# Reading a nanobody interface, edit by edit: a MIP18 family-like domain-containing protein from Archaea

Target, a MIP18 family-like domain-containing protein: MNKKQLTRKIAKIIGNWKDVHDDKVFFERDYVKKIEVDPSGTVFLTIKPSRPHCPCCLLNLKKLSKKLRSNKQIHSVNFTIIDVPEPHRWMQILND
Starting design, a nanobody: QVQLQESGGGLVQAGGSLRLSCAASGRTASYFDMGWFRQAPGKEREFVATVSRDGGSTVYADFVKGRFTLSRDNAKNMVYLQMNSLKPEDTAVYYCGARYPYITDTGADSYEYWGQGTQVTVSS

Folding the sequences together gives this model.
């Protein structure tokens, strides 16, 4: 799968990922701000969580990361979290 | 699931204008980036223009040279391609496409859903 096809597949997975607080998917909300894939298979995601101080949202993003990493072409997933009080805490947990 | 239907094609004299419409339906139709492509006989499908889901960003192929304007009305789930100063080389079937946002590639393989196309014929 080439980089363009992988990026499209990733965008589809992330955009259709369900929010924990309703039956909507990320695509129907403006949670996903940026998706990039580098040549080494690292996925960079810029995400605005649905609620800025919510453990359920954090856990849901960890599950998303695990789903993405199940694809052998994806080496790692790197989150940039925005519009939360302590974004470094989120990123420390998500990017371990 | 998104369904797309193009309309507004037809026969027009060189130098004339046409306005293509793309009606999008489906629960999530307004959440996609939308684009127009064209395909002339014996040629591959060619990028024309794309507009972001919120209408705030538009990209045109170089051959457009300001002759075409792409716009969208999310209240009506409509996308419009205003084509002015038409030339015989603009003769093609024009296709409306929808893709997930977050993608900057303009290639046809980035698009998930397609309409059936509308014929534009420009006579000299």
């Amino acid at each position: 799968m080439n980089k363009k096809q992988l990026t499209r597949k990733i965008a589809k997975i992330i955009g259709n990922w369900k929010d924990v607080h309703d039956d909507k998917v990320f695509f129907e909300r403006d949670y996903v701000k940026k998706i990039e894939v580098d040549p080494s298979g690292t996925v960079f995601l810029t995400i605005k969580p649905s609620r800025p101080h919510c453990p359920c949202c954090l856990l849901n993003l960890k599950k998303l990361s695990k789903k993405l990493r199940s694809n052998k072409q994806i080496h790692s997933v790197n989150f940039t979290i925005i519009d939360v009080p302590e974004p470094h805490r989120w990123m420390q947990i998500l990017n371990d | 699931q998104v369904q797309l239907q193009e309309s507004g094609g037809g026969l027009v004299q060189a130098g004339g204008s046409l306005r293509l419409s793309c009606a999008a339906s489906g629960r999530t139709a307004s959440y996609f980036d939308m684009g127009w492509f064209r395909q002339a006989p014996g040629k591959e499908r060619e990028f024309v223009a794309t507009v972001s889901r919120d209408g705030g960003s538009t990209v045109y192929a170089d051959f457009v040279k300001g002759r075409f304007t792409l716009s969208r009305d999310n209240a009506k789930n409509m996308v419009y391609l205003q084509m002015n100063s038409l030339k015989p080389e603009d003769t093609a079937v024009y296709y409306c496409g929808a893709r997930y946002p977050y993608i900057t590639d303009t290639g046809a393989d980035s698009y998930e859903y397609w309409g059936q196309g509308t014929q534009v014929t420009v006579s000299s």

Every structure and every outcome below is computed by a model; none is an experimental measurement. Residues are numbered sequentially along each chain.

## Y100N

Problem: Y100 sits in the binder's CDR3. It packs against the target's A11, K12 and F27 and hydrogen-bonds to the target's N16. The edit puts asparagine there, which is smaller and still polar but has no ring. Does polarity alone do the job?

Solution: This variant comes out behind in the prediction, so the baseline remains the starting design. The model does not place N100 with any confidence, so its contacts cannot be read. A likely reason is that asparagine is too small to replace the broad aromatic surface of tyrosine.

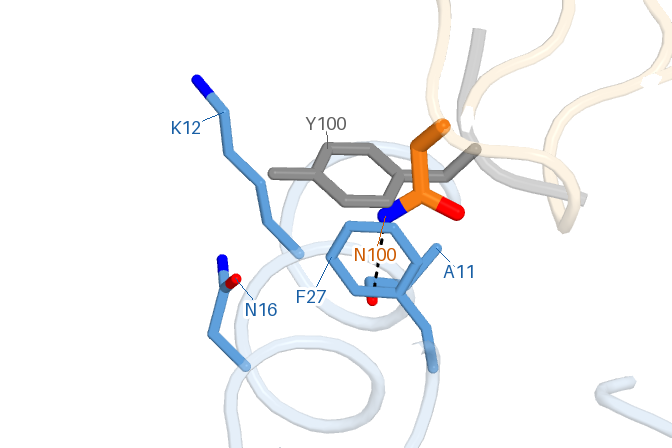
Y100N, with the old side chain in gray, the new one in orange and the target's A11, K12, N16 and F27 in blue. These views use one predicted model apiece and draw its polar contacts as dashes; some don't hold up in repeat predictions, and the text doesn't count them.

## E112D

Problem: E112, near the end of CDR3, forms salt bridges with two basic target residues, R8 and K12. Aspartate carries the same negative charge on a side chain one carbon shorter. Is the charge enough, or does reach matter too?

Solution: The calculation disfavors the edit, and E112 stays. D112 has no reliably predicted position, so it is unclear which salt bridge suffers. Since the charge is unchanged, the shorter side chain is the probable cause.

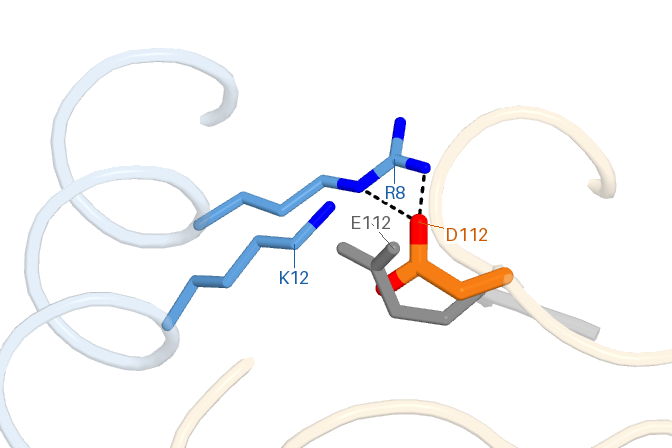
E112D, shown with the target's R8 and K12.

## P101L/Y111P

Problem: Two CDR3 positions change together. P101 packs on the target's F27, while Y111 uses its backbone, not its side chain, to hydrogen-bond to the target's R8. Leucine replaces the first and proline the second. Can the loop accept both?

Solution: Computed binding goes down by a wide margin, and neither edit is kept. Both new residues are modelled too uncertainly for their contacts to be described. Proline is unusually rigid and may disturb the backbone at 111, but the two edits arrive together and the blame cannot be divided.

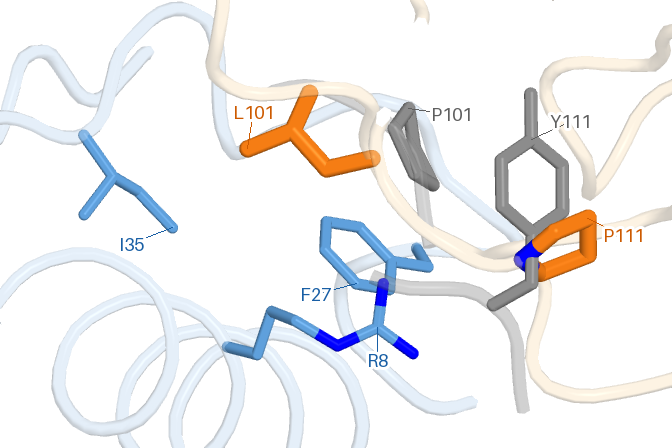
P101L/Y111P, shown with the target's R8, F27 and I35.

## E112W

Problem: Back at E112, with its salt bridges to the target's R8 and K12, the edit now brings in tryptophan: large, aromatic and uncharged. Could a big surface make up for a lost charge?

Solution: The variant is predicted to destabilize the complex strongly, so glutamate remains in the baseline. The model gives no trustworthy placement for W112. The simplest inference is that an uncharged side chain cannot form salt bridges with two basic residues.

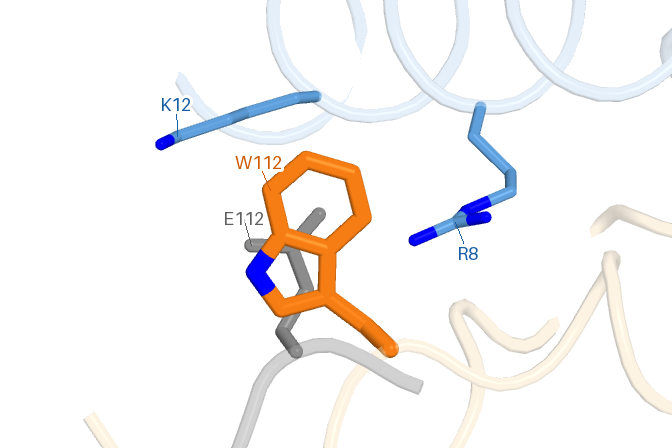
E112W, shown with the target's R8 and K12.

## T28Y/D105Q

Problem: T28, in CDR1, packs on the target's F27 and E28. D105, in CDR3, both packs on the target's K4 and forms a salt bridge with it. Tyrosine at 28 offers more surface; glutamine at 105 stays polar but gives up the charge. What is the net effect?

Solution: Computed binding is essentially unchanged, and the baseline keeps T28 and D105. Y28 still packs on F27 and E28 and adds the target's V25, while Q105 still packs on K4 without the salt bridge. Perhaps the added surface offsets the lost charge pairing, though the paired edits cannot show this separately.

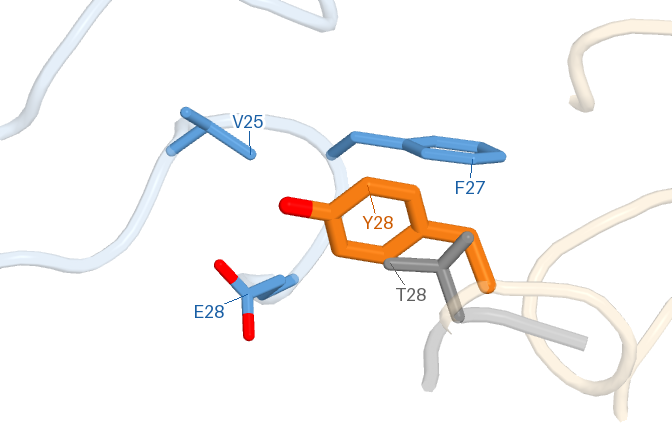
The T28Y part of the variant, shown with the target's V25, F27 and E28.

## G107S/S110T

Problem: Both positions lie in the later part of CDR3. G107 makes no steady contact with the target, and S110 only grazes the target's R8. Serine at 107 adds a small polar side chain, and threonine at 110 adds a methyl group. Do such small additions matter here?

Solution: The variant comes out far ahead in the prediction, and both edits are carried forward into a new baseline. S107 and T110 each pack on the target's K4. Nearby, the binder's I103 gains packing on T7, and D109 gains a hydrogen bond to N2 and packing on Q5. The extra side-chain surface plausibly helps this stretch of the loop settle on the target, but the shares of the two edits are unknown.

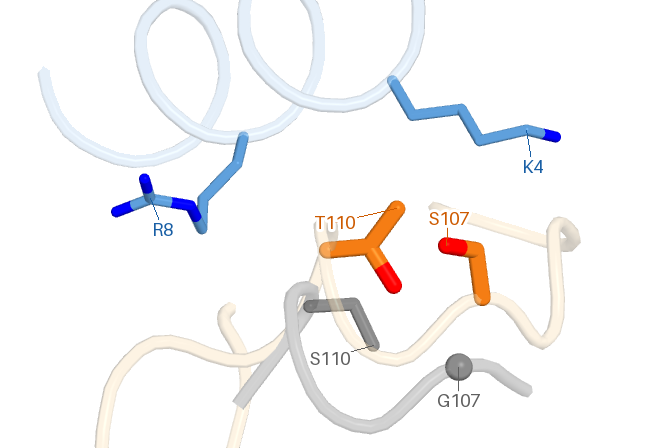
G107S/S110T, shown with the target's K4 and R8.

## Y100L

Problem: In the new baseline, Y100 still packs on the target's A11, K12 and F27 and hydrogen-bonds to N16. Leucine is greasy, with neither a ring nor a polar group. Is hydrophobic packing sufficient at this position?

Solution: The calculation disfavors this variant heavily, and Y100 stays. L100 keeps packing on A11, K12 and F27 but loses the hydrogen bond to N16. Elsewhere, the binder's E112 loses its salt bridge with R8. Leucine supplies neither the aromatic surface nor the polarity of tyrosine, which is the likely difficulty.

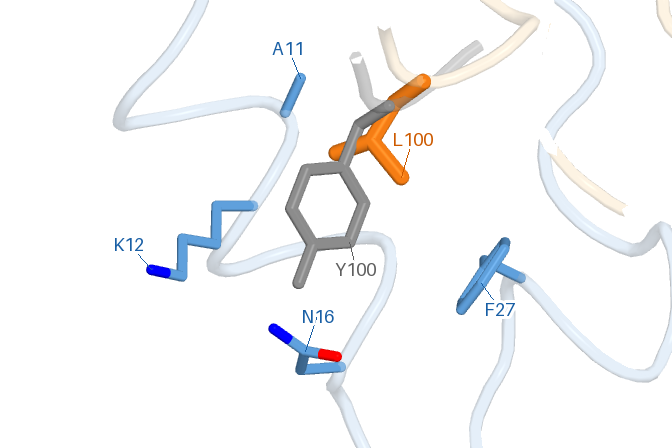
Y100L, shown with the target's A11, K12, N16 and F27.

## Y100W

Problem: The same tyrosine, with the same packing and the same hydrogen bond to the target's N16, is replaced by tryptophan. The aromatic character stays and the size grows. Is a larger ring system an improvement?

Solution: It is not, according to the model: the variant is predicted to destabilize the complex, and the baseline is unchanged. W100 packs on A11, K12 and F27 and also reaches the target's G15, while E112 gains packing on R8. The hydrogen bond to N16 is gone, and losing it may cost more than the additional packing returns.

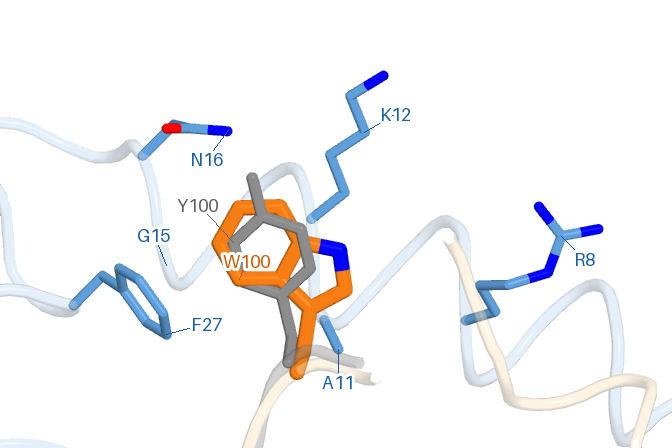
Y100W, shown with the target's R8, A11, K12, G15, N16 and F27.

## Y100F/T110H

Problem: Phenylalanine at 100 is tyrosine without its hydroxyl, which tests the ring without the polar group that accompanies the hydrogen bond to the target's N16. At the same time T110, which packs on the target's K4, becomes histidine. Does the pair hold up?

Solution: The variant falls behind the baseline in the prediction, and neither edit is kept. F100 retains the packing on A11, K12 and F27 without the bond to N16, and H110 still packs on K4. The binder's Y102 gains packing on A11 and hydrogen bonds to the backbone of A11 and G15, but I103 loses T7 and D105 loses both its packing on K4 and its salt bridge there. The missing hydroxyl is a plausible contributor; the histidine may be another.

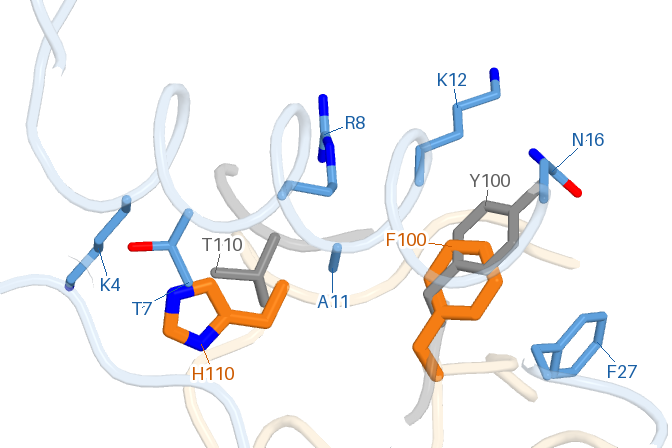
Y100F/T110H, shown with the target's K4, T7, R8, A11, K12, N16 and F27.

## Y100L/I103Y

Problem: Leucine returns at 100, in place of the tyrosine that packs on the target's A11, K12 and F27 and bonds to N16. This time I103, which packs on the target's T7 and A11, becomes tyrosine. Can an aromatic residue three positions along compensate?

Solution: Computed binding goes down sharply, and the baseline keeps Y100 and I103. The model is unsure where either new side chain lies. The loss fits the earlier result for leucine at 100, and the bulkier, more polar tyrosine may also suit position 103 poorly, but this variant cannot tell the two apart.

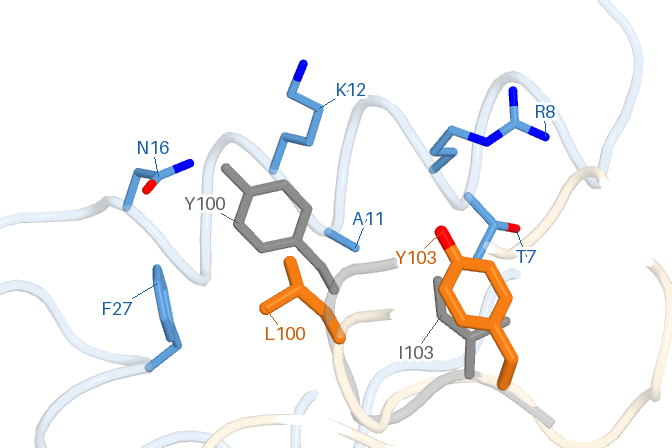
Y100L/I103Y, shown with the target's T7, R8, A11, K12, N16 and F27.

## Y31L

Problem: Y31, in CDR1, packs on the target's F27 and E28, with no hydrogen bond predicted from its side chain. Leucine is smaller and purely hydrophobic. Does this spot need an aromatic residue?

Solution: The edit is favored by the calculation, and L31 joins the baseline. It still packs on F27 and E28, while the binder's Y102 gains packing on the target's A11 and G15. One inference is that a compact greasy side chain is enough beside F27, with no predicted polar contact being given up.

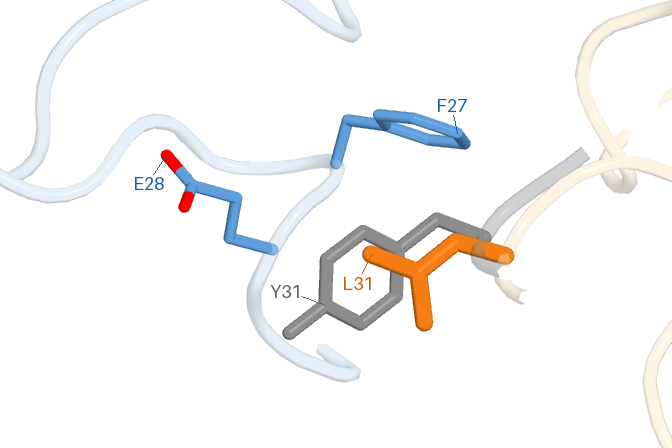
Y31L, shown with the target's F27 and E28.

## F32L

Problem: Next door in CDR1, F32 also packs on the target's F27. The edit is again to leucine, which exchanges an aromatic ring for a smaller aliphatic side chain. Does position 32 behave like position 31?

Solution: Here the variant comes out behind in the prediction, and F32 stays. L32 still packs on F27, so the listed contacts do not explain the drop. The loss of aromatic surface against an aromatic target residue is a reasonable but unproven reason.

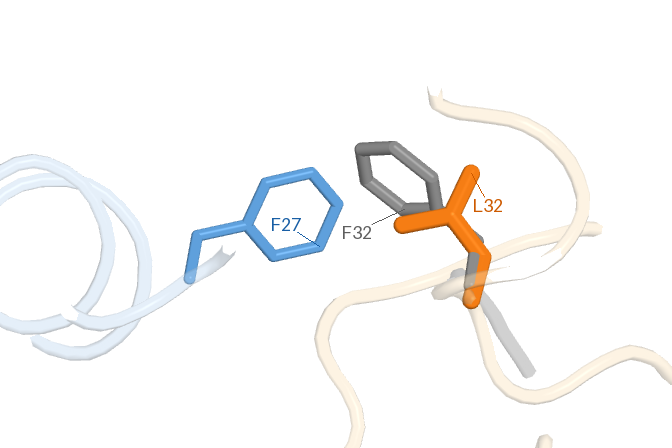
F32L, shown with the target's F27.

## Y100Q

Problem: Y100 continues to pack on the target's A11, K12 and F27 and to hydrogen-bond to N16. Glutamine is polar and longer than asparagine, but it has no ring. Is that extra length what a polar replacement needs?

Solution: The prediction puts this variant behind, so tyrosine remains. Q100 packs on the same three residues but does not recover the bond to N16. Around it, the binder's R53 exchanges a salt bridge with D30 for a hydrogen bond to the backbone of R29, the backbone of Y111 gains a hydrogen bond to R8, and Y102 loses its packing on A11 and G15. The absent ring is the likeliest common thread with asparagine.

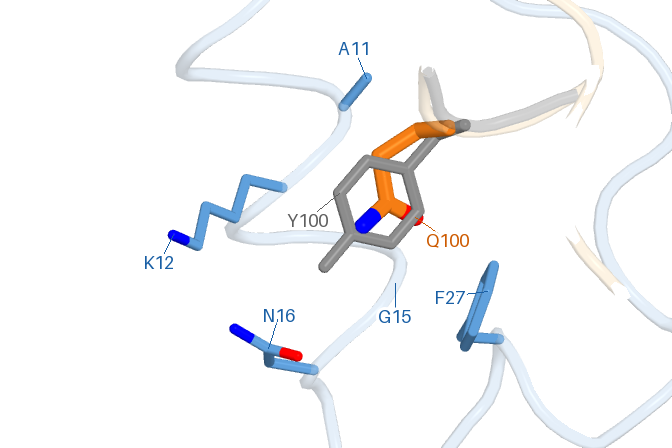
Y100Q, shown with the target's A11, K12, G15, N16 and F27.

## E112W on the current baseline

Problem: The tryptophan edit at 112 is repeated now that the baseline carries S107, T110 and L31. E112 forms salt bridges with the target's R8 and K12 and also packs on K12. Does the altered surrounding loop change the answer?

Solution: It does not: the variant is again strongly disfavored by the calculation, and E112 stays. This time W112 is placed clearly enough to show packing on both R8 and K12. Contact therefore survives while the salt bridges disappear, which suggests that the negative charge is what matters most.

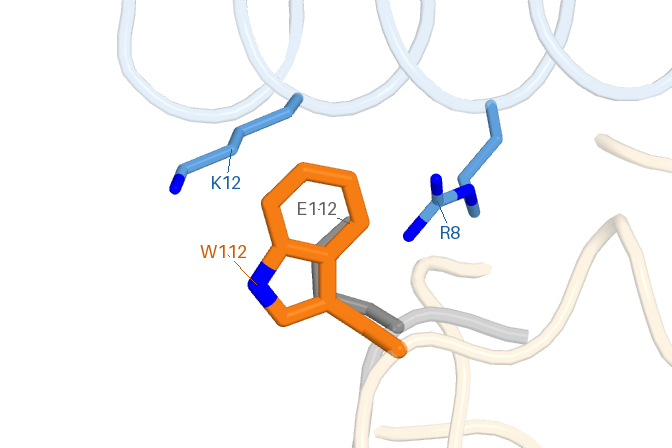
E112W on the current baseline, shown with the target's R8 and K12.

## D33N

Problem: D33, in CDR1, makes no steady contact with the target. Asparagine is almost the same size but removes the negative charge. Can an edit away from the contacts shift the prediction?

Solution: It can: the edit is predicted to stabilize the complex, and N33 enters the baseline. N33 itself still has no steady target contact. The changes appear elsewhere: the binder's Y102 gains hydrogen bonds to the backbone of A11 and G15 and packing on F27, but loses its packing on G15, while R53 loses its hydrogen bond to the backbone of F27. The effect may be indirect, and the contacts do not establish how it arises.

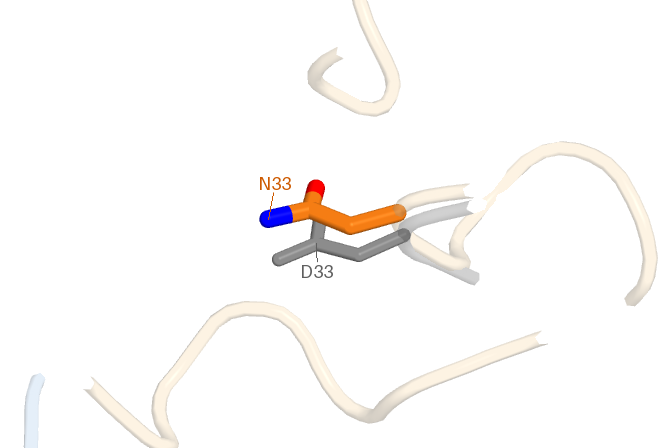
D33N, a position with no target residue close enough to be drawn.

## Y100G/Y111F

Problem: Glycine at 100 removes the whole side chain that packs on the target's A11, K12 and F27 and bonds to N16. Alongside it, Y111, which only brushes the target's R8, becomes phenylalanine and loses its hydroxyl. How much depends on these two tyrosines?

Solution: The variant lands far behind the baseline in the prediction, and both tyrosines remain. Neither new residue is positioned reliably. Glycine has no side chain with which to pack or hydrogen-bond, so it probably carries much of the loss, although the edit at 111 is not tested alone.

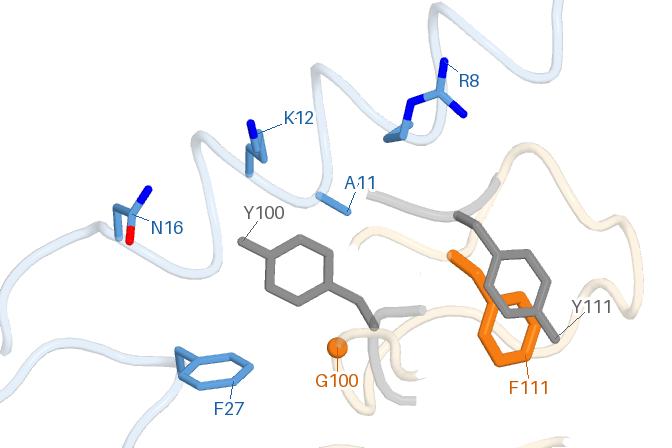
Y100G/Y111F, shown with the target's R8, A11, K12, N16 and F27.

## L31F/T110S

Problem: L31 packs on the target's F27, and T110 lightly touches the target's K4 and R8. Phenylalanine brings an aromatic ring back to 31, and serine restores the original residue at 110. Does the pair improve on the baseline?

Solution: Computed binding goes down, so L31 and T110 are kept. F31 packs on both F27 and E28, while S110 merely skims R8. The binder's I103 gains packing on R8 and D109 gains a salt bridge with K4, but S107 loses its packing on K4, and Y102 loses its packing on K33 and its hydrogen bond to the backbone of G15. The smaller serine may offer less support, but the pair leaves the cause open.

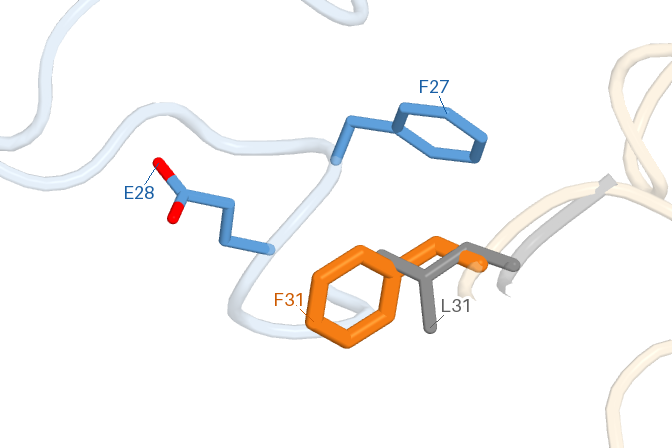
The L31F part of the variant, shown with the target's F27 and E28.

## The final design

The overall best design carries G107S, S110T, Y31L and D33N, and it comes out far ahead of the starting design in the prediction.

Final design: QVQLQESGGGLVQAGGSLRLSCAASGRTASLFNMGWFRQAPGKEREFVATVSRDGGSTVYADFVKGRFTLSRDNAKNMVYLQMNSLKPEDTAVYYCGARYPYITDTSADTYEYWGQGTQVTVSS

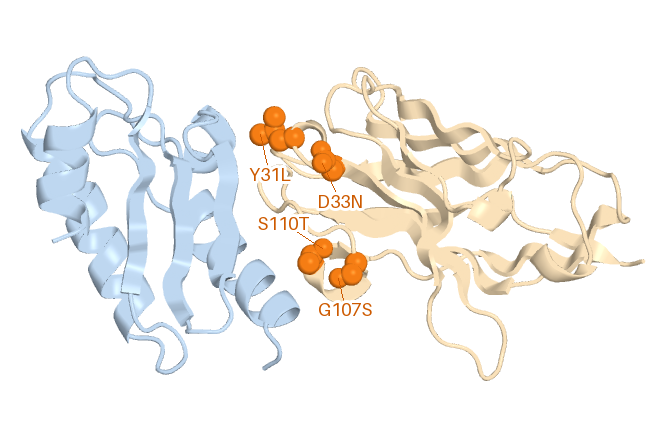
The whole final complex, with the target in pale blue, the binder in pale orange and the side chains that differ from the start as orange spheres.

## What this target wants from a binder

The predictions favor a CDR3 that carries most of the interface, supported by CDR1. Position 100 calls for tyrosine: its ring packs on the target's A11, K12 and F27, and it hydrogen-bonds to N16. Every replacement tried there falls behind, whether it keeps the ring, the polarity or neither, though some are tested only alongside a second edit. Position 112 needs a negative charge with glutamate's reach, facing the target's R8 and K12. Aspartate is disfavored, and tryptophan much more so.

Around the target's F27, hydrophobic side chains suit CDR1, but the positions differ: leucine is favored over tyrosine at 31, while phenylalanine is favored over leucine at 32. Near the target's K4, serine at 107 and threonine at 110 are favored as a pair, and their separate value is unknown. Asparagine at 33 is also favored, for reasons the contacts leave unclear.

What to avoid, on these predictions, is trading Y100 for packing or polarity alone, and replacing the charge at 112 with bulk. Proline at 111 and tyrosine at 103 are cautions rather than firm rules, because each is tried only in company with another edit.